Student: How does a nanobody grip a surface that mixes exposed hydrophobic side chains with charges of both signs? That is the problem posed by this Knr4/Smi1-like domain-containing protein from Sorangium cellulosum.

Target sequence: MERAEQALKCKLHPLHRRLLQEVGNGGFGPANGLIGLPGGKVDDDGRSVVELREQLFADPTGAGVPAQVVPLCDWGSGTWSCVDEDTGHVLMLDETGLTDTQISLHDWMADWVNGVLLAERLFTFEERSGINPFTKTPMIARLRSRPIGVPYRGRTS

Starting nanobody: QVQLQESGGGLVQAGGSLRLSCTASGRGYIINIMGWFRQAPGKEREFVATVYIKDGSTDYADSVKGRFTISRDNAKNTVYLQMNSLKPEDTAVYYCAAEATDIFDRRSTGIYWGQGTQVTVSS

Tutor: It has to cover the greasy patches while giving any charge it buries a partner. All structures and binding effects here come from prediction, not laboratory measurement. Numbering is sequential along each chain, with no antibody scheme. Each step modifies the baseline, meaning the best design so far.

Student: What happens with R107->G and S108->G, in the binder's CDR3?

Tutor: The pair is expected to hurt. R107 forms a salt bridge with target E120, and S108 rests against target F125 and R142, whereas the glycines only graze R142. Binder R27 also loses its bridge to target D45. Stripping the side chains may both remove contacts and loosen the loop.

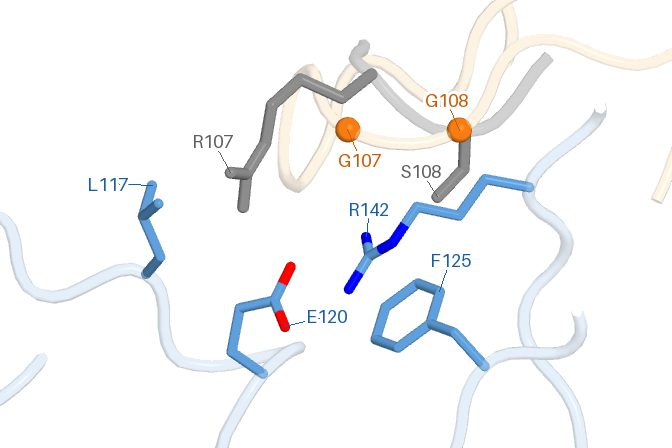
R107->G and S108->G near target E120, F125 and R142, with old side chains in gray, new ones in orange and target residues in blue. Throughout, dashed lines are the polar contacts of just the one model drawn; the discussion ignores those that don't recur across predictions.

Student: And S108->T alone?

Tutor: Predicted affinity decreases. Threonine keeps serine's contacts with target F125 and R142, reaches L143 and hydrogen-bonds to R142. These added contacts do not explain the loss.

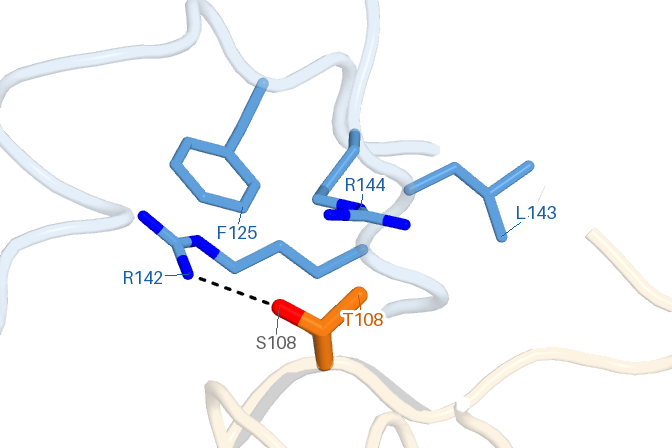
S108->T beside target F125, R142 and L143.

Student: What about E99->K in CDR3?

Tutor: It brings a large predicted loss. E99 hydrogen-bonds to target N132 and lies against F134, but with lysine the model cannot place the binder reliably. A longer side chain that cannot accept a hydrogen bond probably suits this spot poorly.

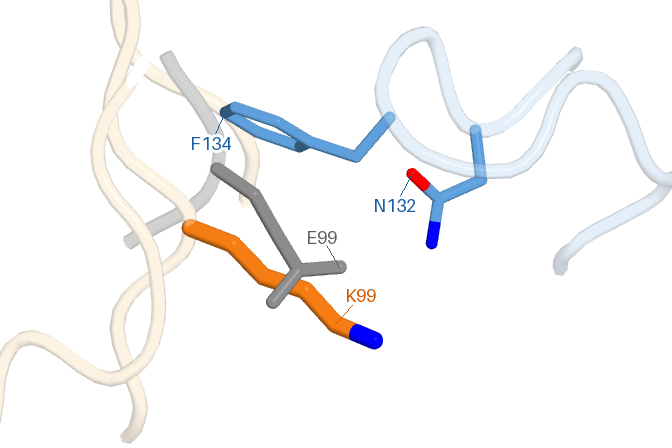
E99->K near target N132 and F134.

Student: How does D105->L, also in CDR3, fare?

Tutor: It is expected to help, and it becomes the baseline. Aspartate bridges to target R142 but sits near the like-charged E120. Leucine instead nestles against target A119, E120, F125 and R144. Binder Q1 gains a hydrogen bond to the target's R144 backbone, while R107 loses its bridge to E120. Nonpolar contact and relief from repulsion plausibly outweigh the lost ion pairs here.

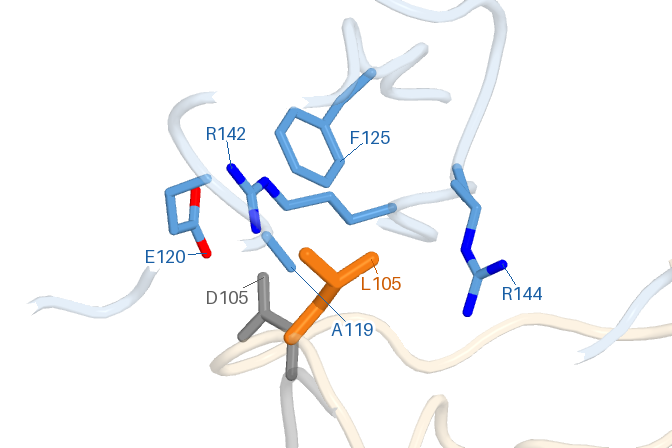
D105->L among target A119, E120, F125, R142 and R144.

Student: What comes of F104->W with Y112->H, both in CDR3?

Tutor: This is expected to be a weaker binder. Tryptophan keeps phenylalanine's contacts with target A31, N32 and W75 and adds a hydrogen bond to the W75 backbone. However, histidine gives up tyrosine's contact with target L143, and binder E99 lets go of N132 and F134. Either replacement could be responsible.

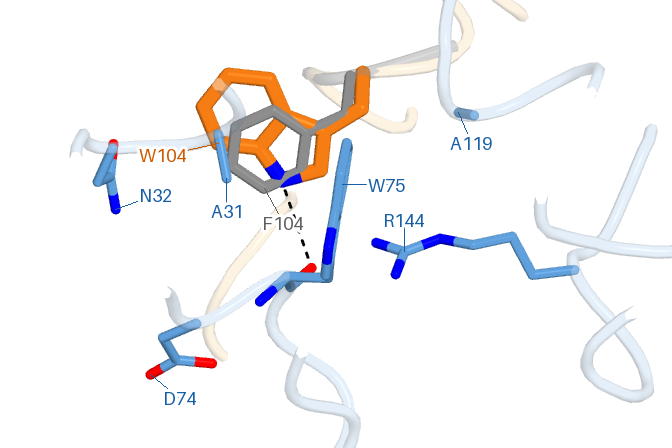
F104->W near target A31, N32 and W75.

Student: And E99->D with Y112->I?

Tutor: Predicted affinity decreases sharply, and no trustworthy binding arrangement emerges. Aspartate keeps the charge but may be too short to reach target N132, while isoleucine removes the ring that meets L143. Their effects cannot be separated.

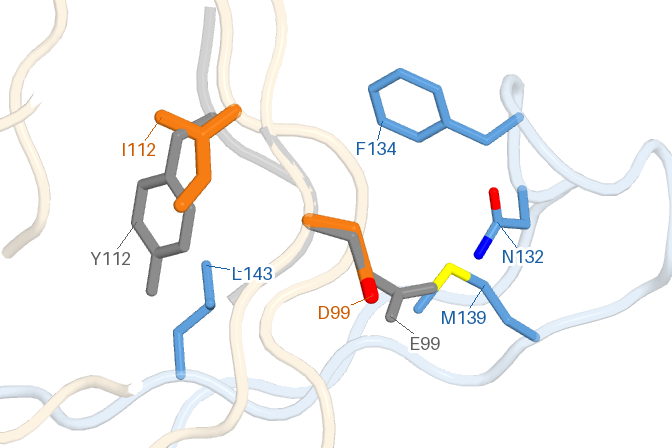
E99->D and Y112->I, overlaid on the earlier design's pose, near target N132, F134 and L143.

Student: What does F104->H do?

Tutor: It is expected to hurt badly. Histidine still touches target A31 and W75 but loses N32. Since it is the only replacement, this suggests that a smaller, more polar ring is a poor substitute for phenylalanine in this patch.

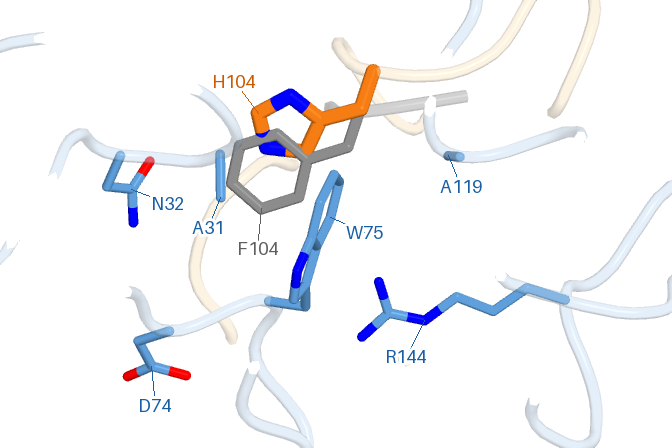
F104->H beside target A31, N32 and W75.

Student: How about A97->F, at the base of CDR3, with F104->Y?

Tutor: The predicted loss is large, and the binder's placement becomes uncertain. A97 sits against target F134, where a bulky ring may not fit. Tyrosine also brings a hydroxyl toward the patch around target W75. Either could be the trouble.

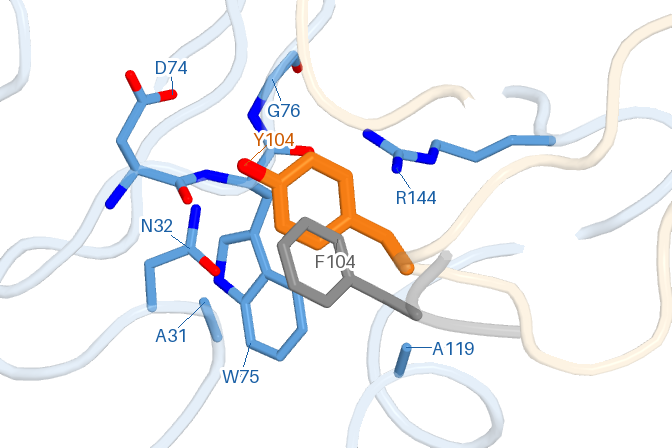
F104->Y, overlaid on the earlier design's pose, near target A31, N32 and W75.

Student: What about G35->A in CDR1 with D102->T in CDR3?

Tutor: Expect a much weaker binder, with no dependable modelled complex. G35 just brushes target F134, so an added methyl might crowd it. Threonine, being neutral, cannot reproduce the salt bridge from D102 to target R144.

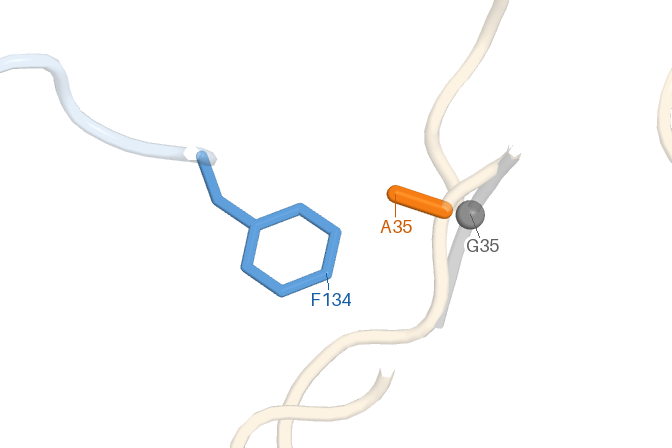
G35->A, overlaid on the earlier design's pose, beside target F134.

Student: And F104->K with R106->H, in CDR3?

Tutor: Together they are expected to hurt greatly, and the model settles on no convincing arrangement. Lysine puts a charge where a ring meets target A31 and W75. R106 touches target L117 and hydrogen-bonds through its backbone to E120 and R142, which histidine may disturb.

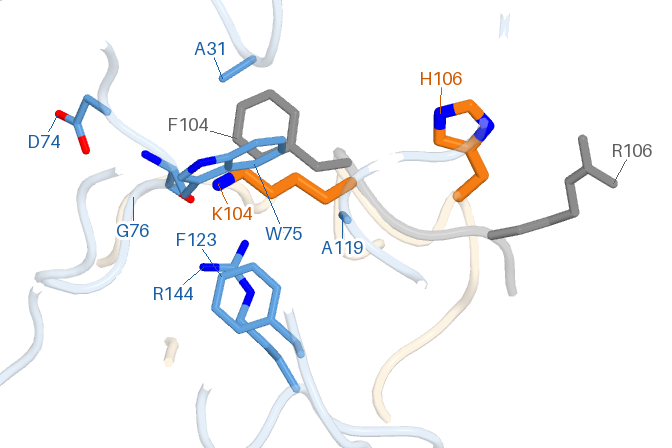
F104->K and R106->H, overlaid on the earlier design's pose, near target A31, W75 and A119.

Student: What follows from Y29->S with G35->A, both in CDR1?

Tutor: Predicted affinity decreases steeply, and the docking is unreliable. Y29 only skims target S77 and R144. G35->A has now appeared in two large losses, which makes crowding near target F134 a suspect, although it is never tested alone.

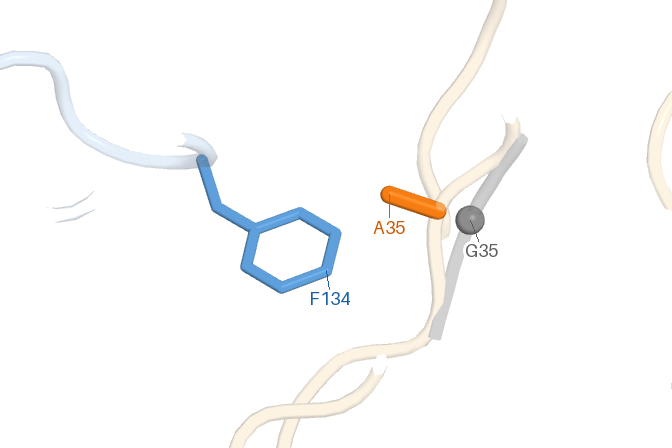
G35->A, overlaid on the earlier design's pose, next to target F134.

Student: How does D102->L turn out?

Tutor: It gives a large predicted loss, with no credible placement of the binder. Leucine is close to aspartate in size but cannot form its salt bridge with target R144. Together with the threonine variant, this points to a need for negative charge here.

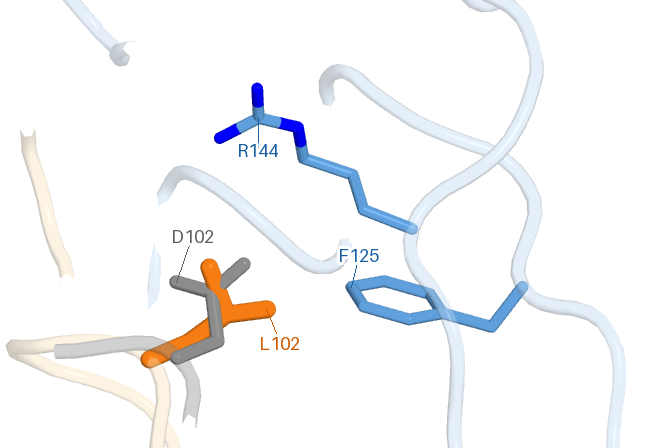
D102->L near target F125 and R144.

Student: And Y29->G?

Tutor: That is expected to hurt. Tyrosine's light touch on target S77 and R144 disappears, but so little contact hardly explains the result. The ring may also help hold CDR1 in shape.

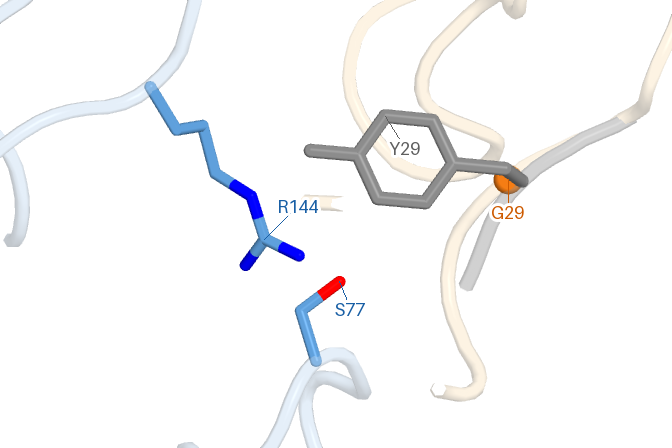
Y29->G near target S77 and R144.

Student: What about G28->K in CDR1 with R106->P in CDR3?

Tutor: Predicted affinity increases, and both replacements enter the baseline. Glycine merely skirts target W75 and G76, whereas lysine lies along N32 and G76, hydrogen-bonds to N32 and forms a salt bridge with D44. Proline gives up arginine's target contacts, though it may stiffen the loop. A positive charge suits this acidic edge, but the credit belongs to the pair.

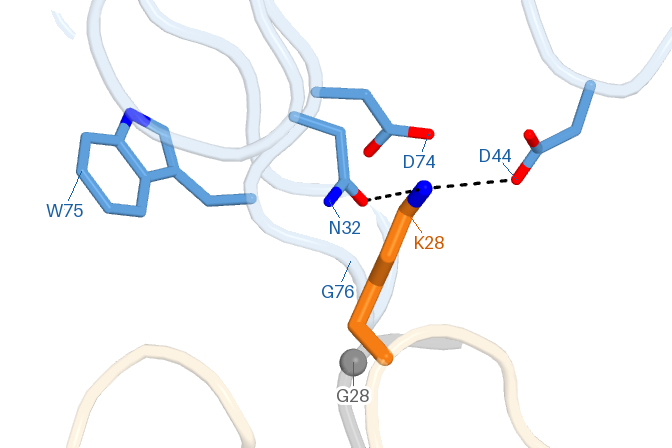
G28->K among target N32, D44, W75 and G76.

Student: What happens with F104->I and L105->F?

Tutor: This is expected to be a far weaker binder. Isoleucine keeps target A31 and W75 but loses N32, as histidine does, and binder K28 loses its hydrogen bond to N32. At 105, phenylalanine keeps target E120 and F125 but trades A119 and R144 for R142. Both positions stay hydrophobic, so shape probably matters too.

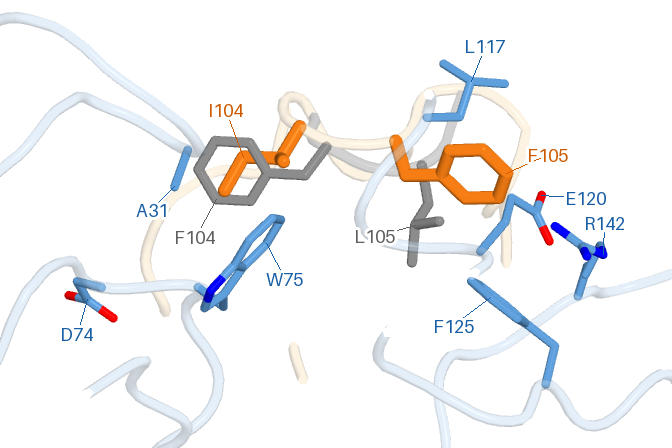
L105->F and F104->I near target A31, W75, E120, F125 and R142.

Student: And I33->P in CDR1 with L105->D?

Tutor: The result is a predicted gain, and it becomes the baseline. Proline touches target F134 just as isoleucine does. The restored aspartate keeps leucine's contacts with target A119, E120 and F125 and regains the bridge to R142, despite the nearby negative charge of E120.

Student: Doesn't that contradict the earlier step at 105?

Tutor: Not necessarily. The neighboring residue is now P106, which may position aspartate differently. Alternatively, P33 may supply the gain by firming up CDR1. Neither replacement is isolated.

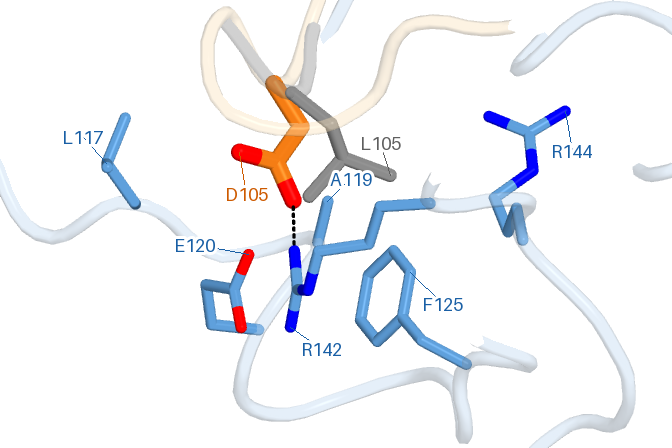
L105->D among target A119, E120, F125 and R142.

Student: What about I30->T in CDR1 with S108->T?

Tutor: The pair is expected to help and is carried forward. Neither residue at 30 makes lasting contact with the target. T108 keeps serine's hydrogen bond to target R142 and adds contact with F125 and L143, while binder D105 loses F125. Since S108->T alone is a predicted loss in the starting design, the benefit may depend on the altered loop or come from T30.

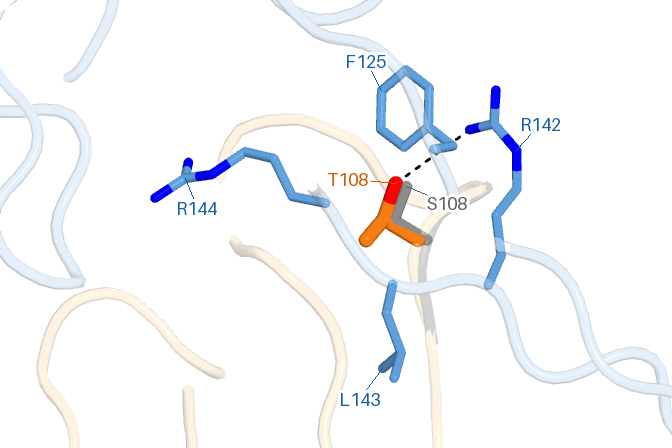
S108->T beside target F125, R142 and L143.

Student: Which design comes out best overall?

Tutor: This last one, with a confidently modelled interface and much higher predicted affinity than the start. It carries G28->K, I30->T, I33->P, R106->P and S108->T, with position 105 back at aspartate.

Final nanobody: QVQLQESGGGLVQAGGSLRLSCTASGRKYTINPMGWFRQAPGKEREFVATVYIKDGSTDYADSVKGRFTISRDNAKNTVYLQMNSLKPEDTAVYYCAAEATDIFDPRTTGIYWGQGTQVTVSS

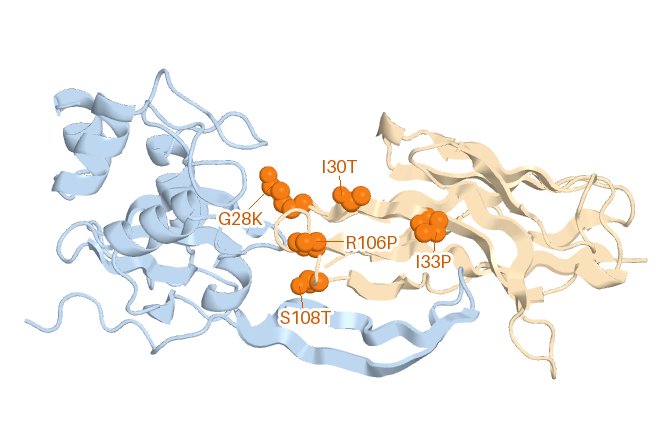
The whole final complex, with the target pale blue, the binder pale orange and side chains that differ from the start as orange spheres.

Student: So what does this target want from a binder?

Tutor: The predictions favor a close, largely nonpolar cover over target P133 and F134, supplied by binder P33, F37, A97, I111 and W113. Beside it, they favor glutamate at binder 99 for target N132. They also favor aspartate at 102 for target R144, and phenylalanine at 104 against target A31, N32 and W75. Every variant at these three positions is a predicted loss, and each position has a single replacement showing it.

In the best design, binder R27 and K28 meet the acidic target residues D45 and D44, and R107 pairs with E120. Binder T108 lies against target F125 and L143, while T109 bonds backbone to backbone with R142. The choices of leucine or aspartate at 105, and serine or threonine at 108, appear to depend on context.

The predictions argue against reversing the charge at 99, neutralizing 102, replacing F104, or cutting Y29 or the 107–108 pair down to glycine. More tentatively, because those replacements come only in pairs, they discourage added bulk at 35 or 97 and removing the tyrosine at 112.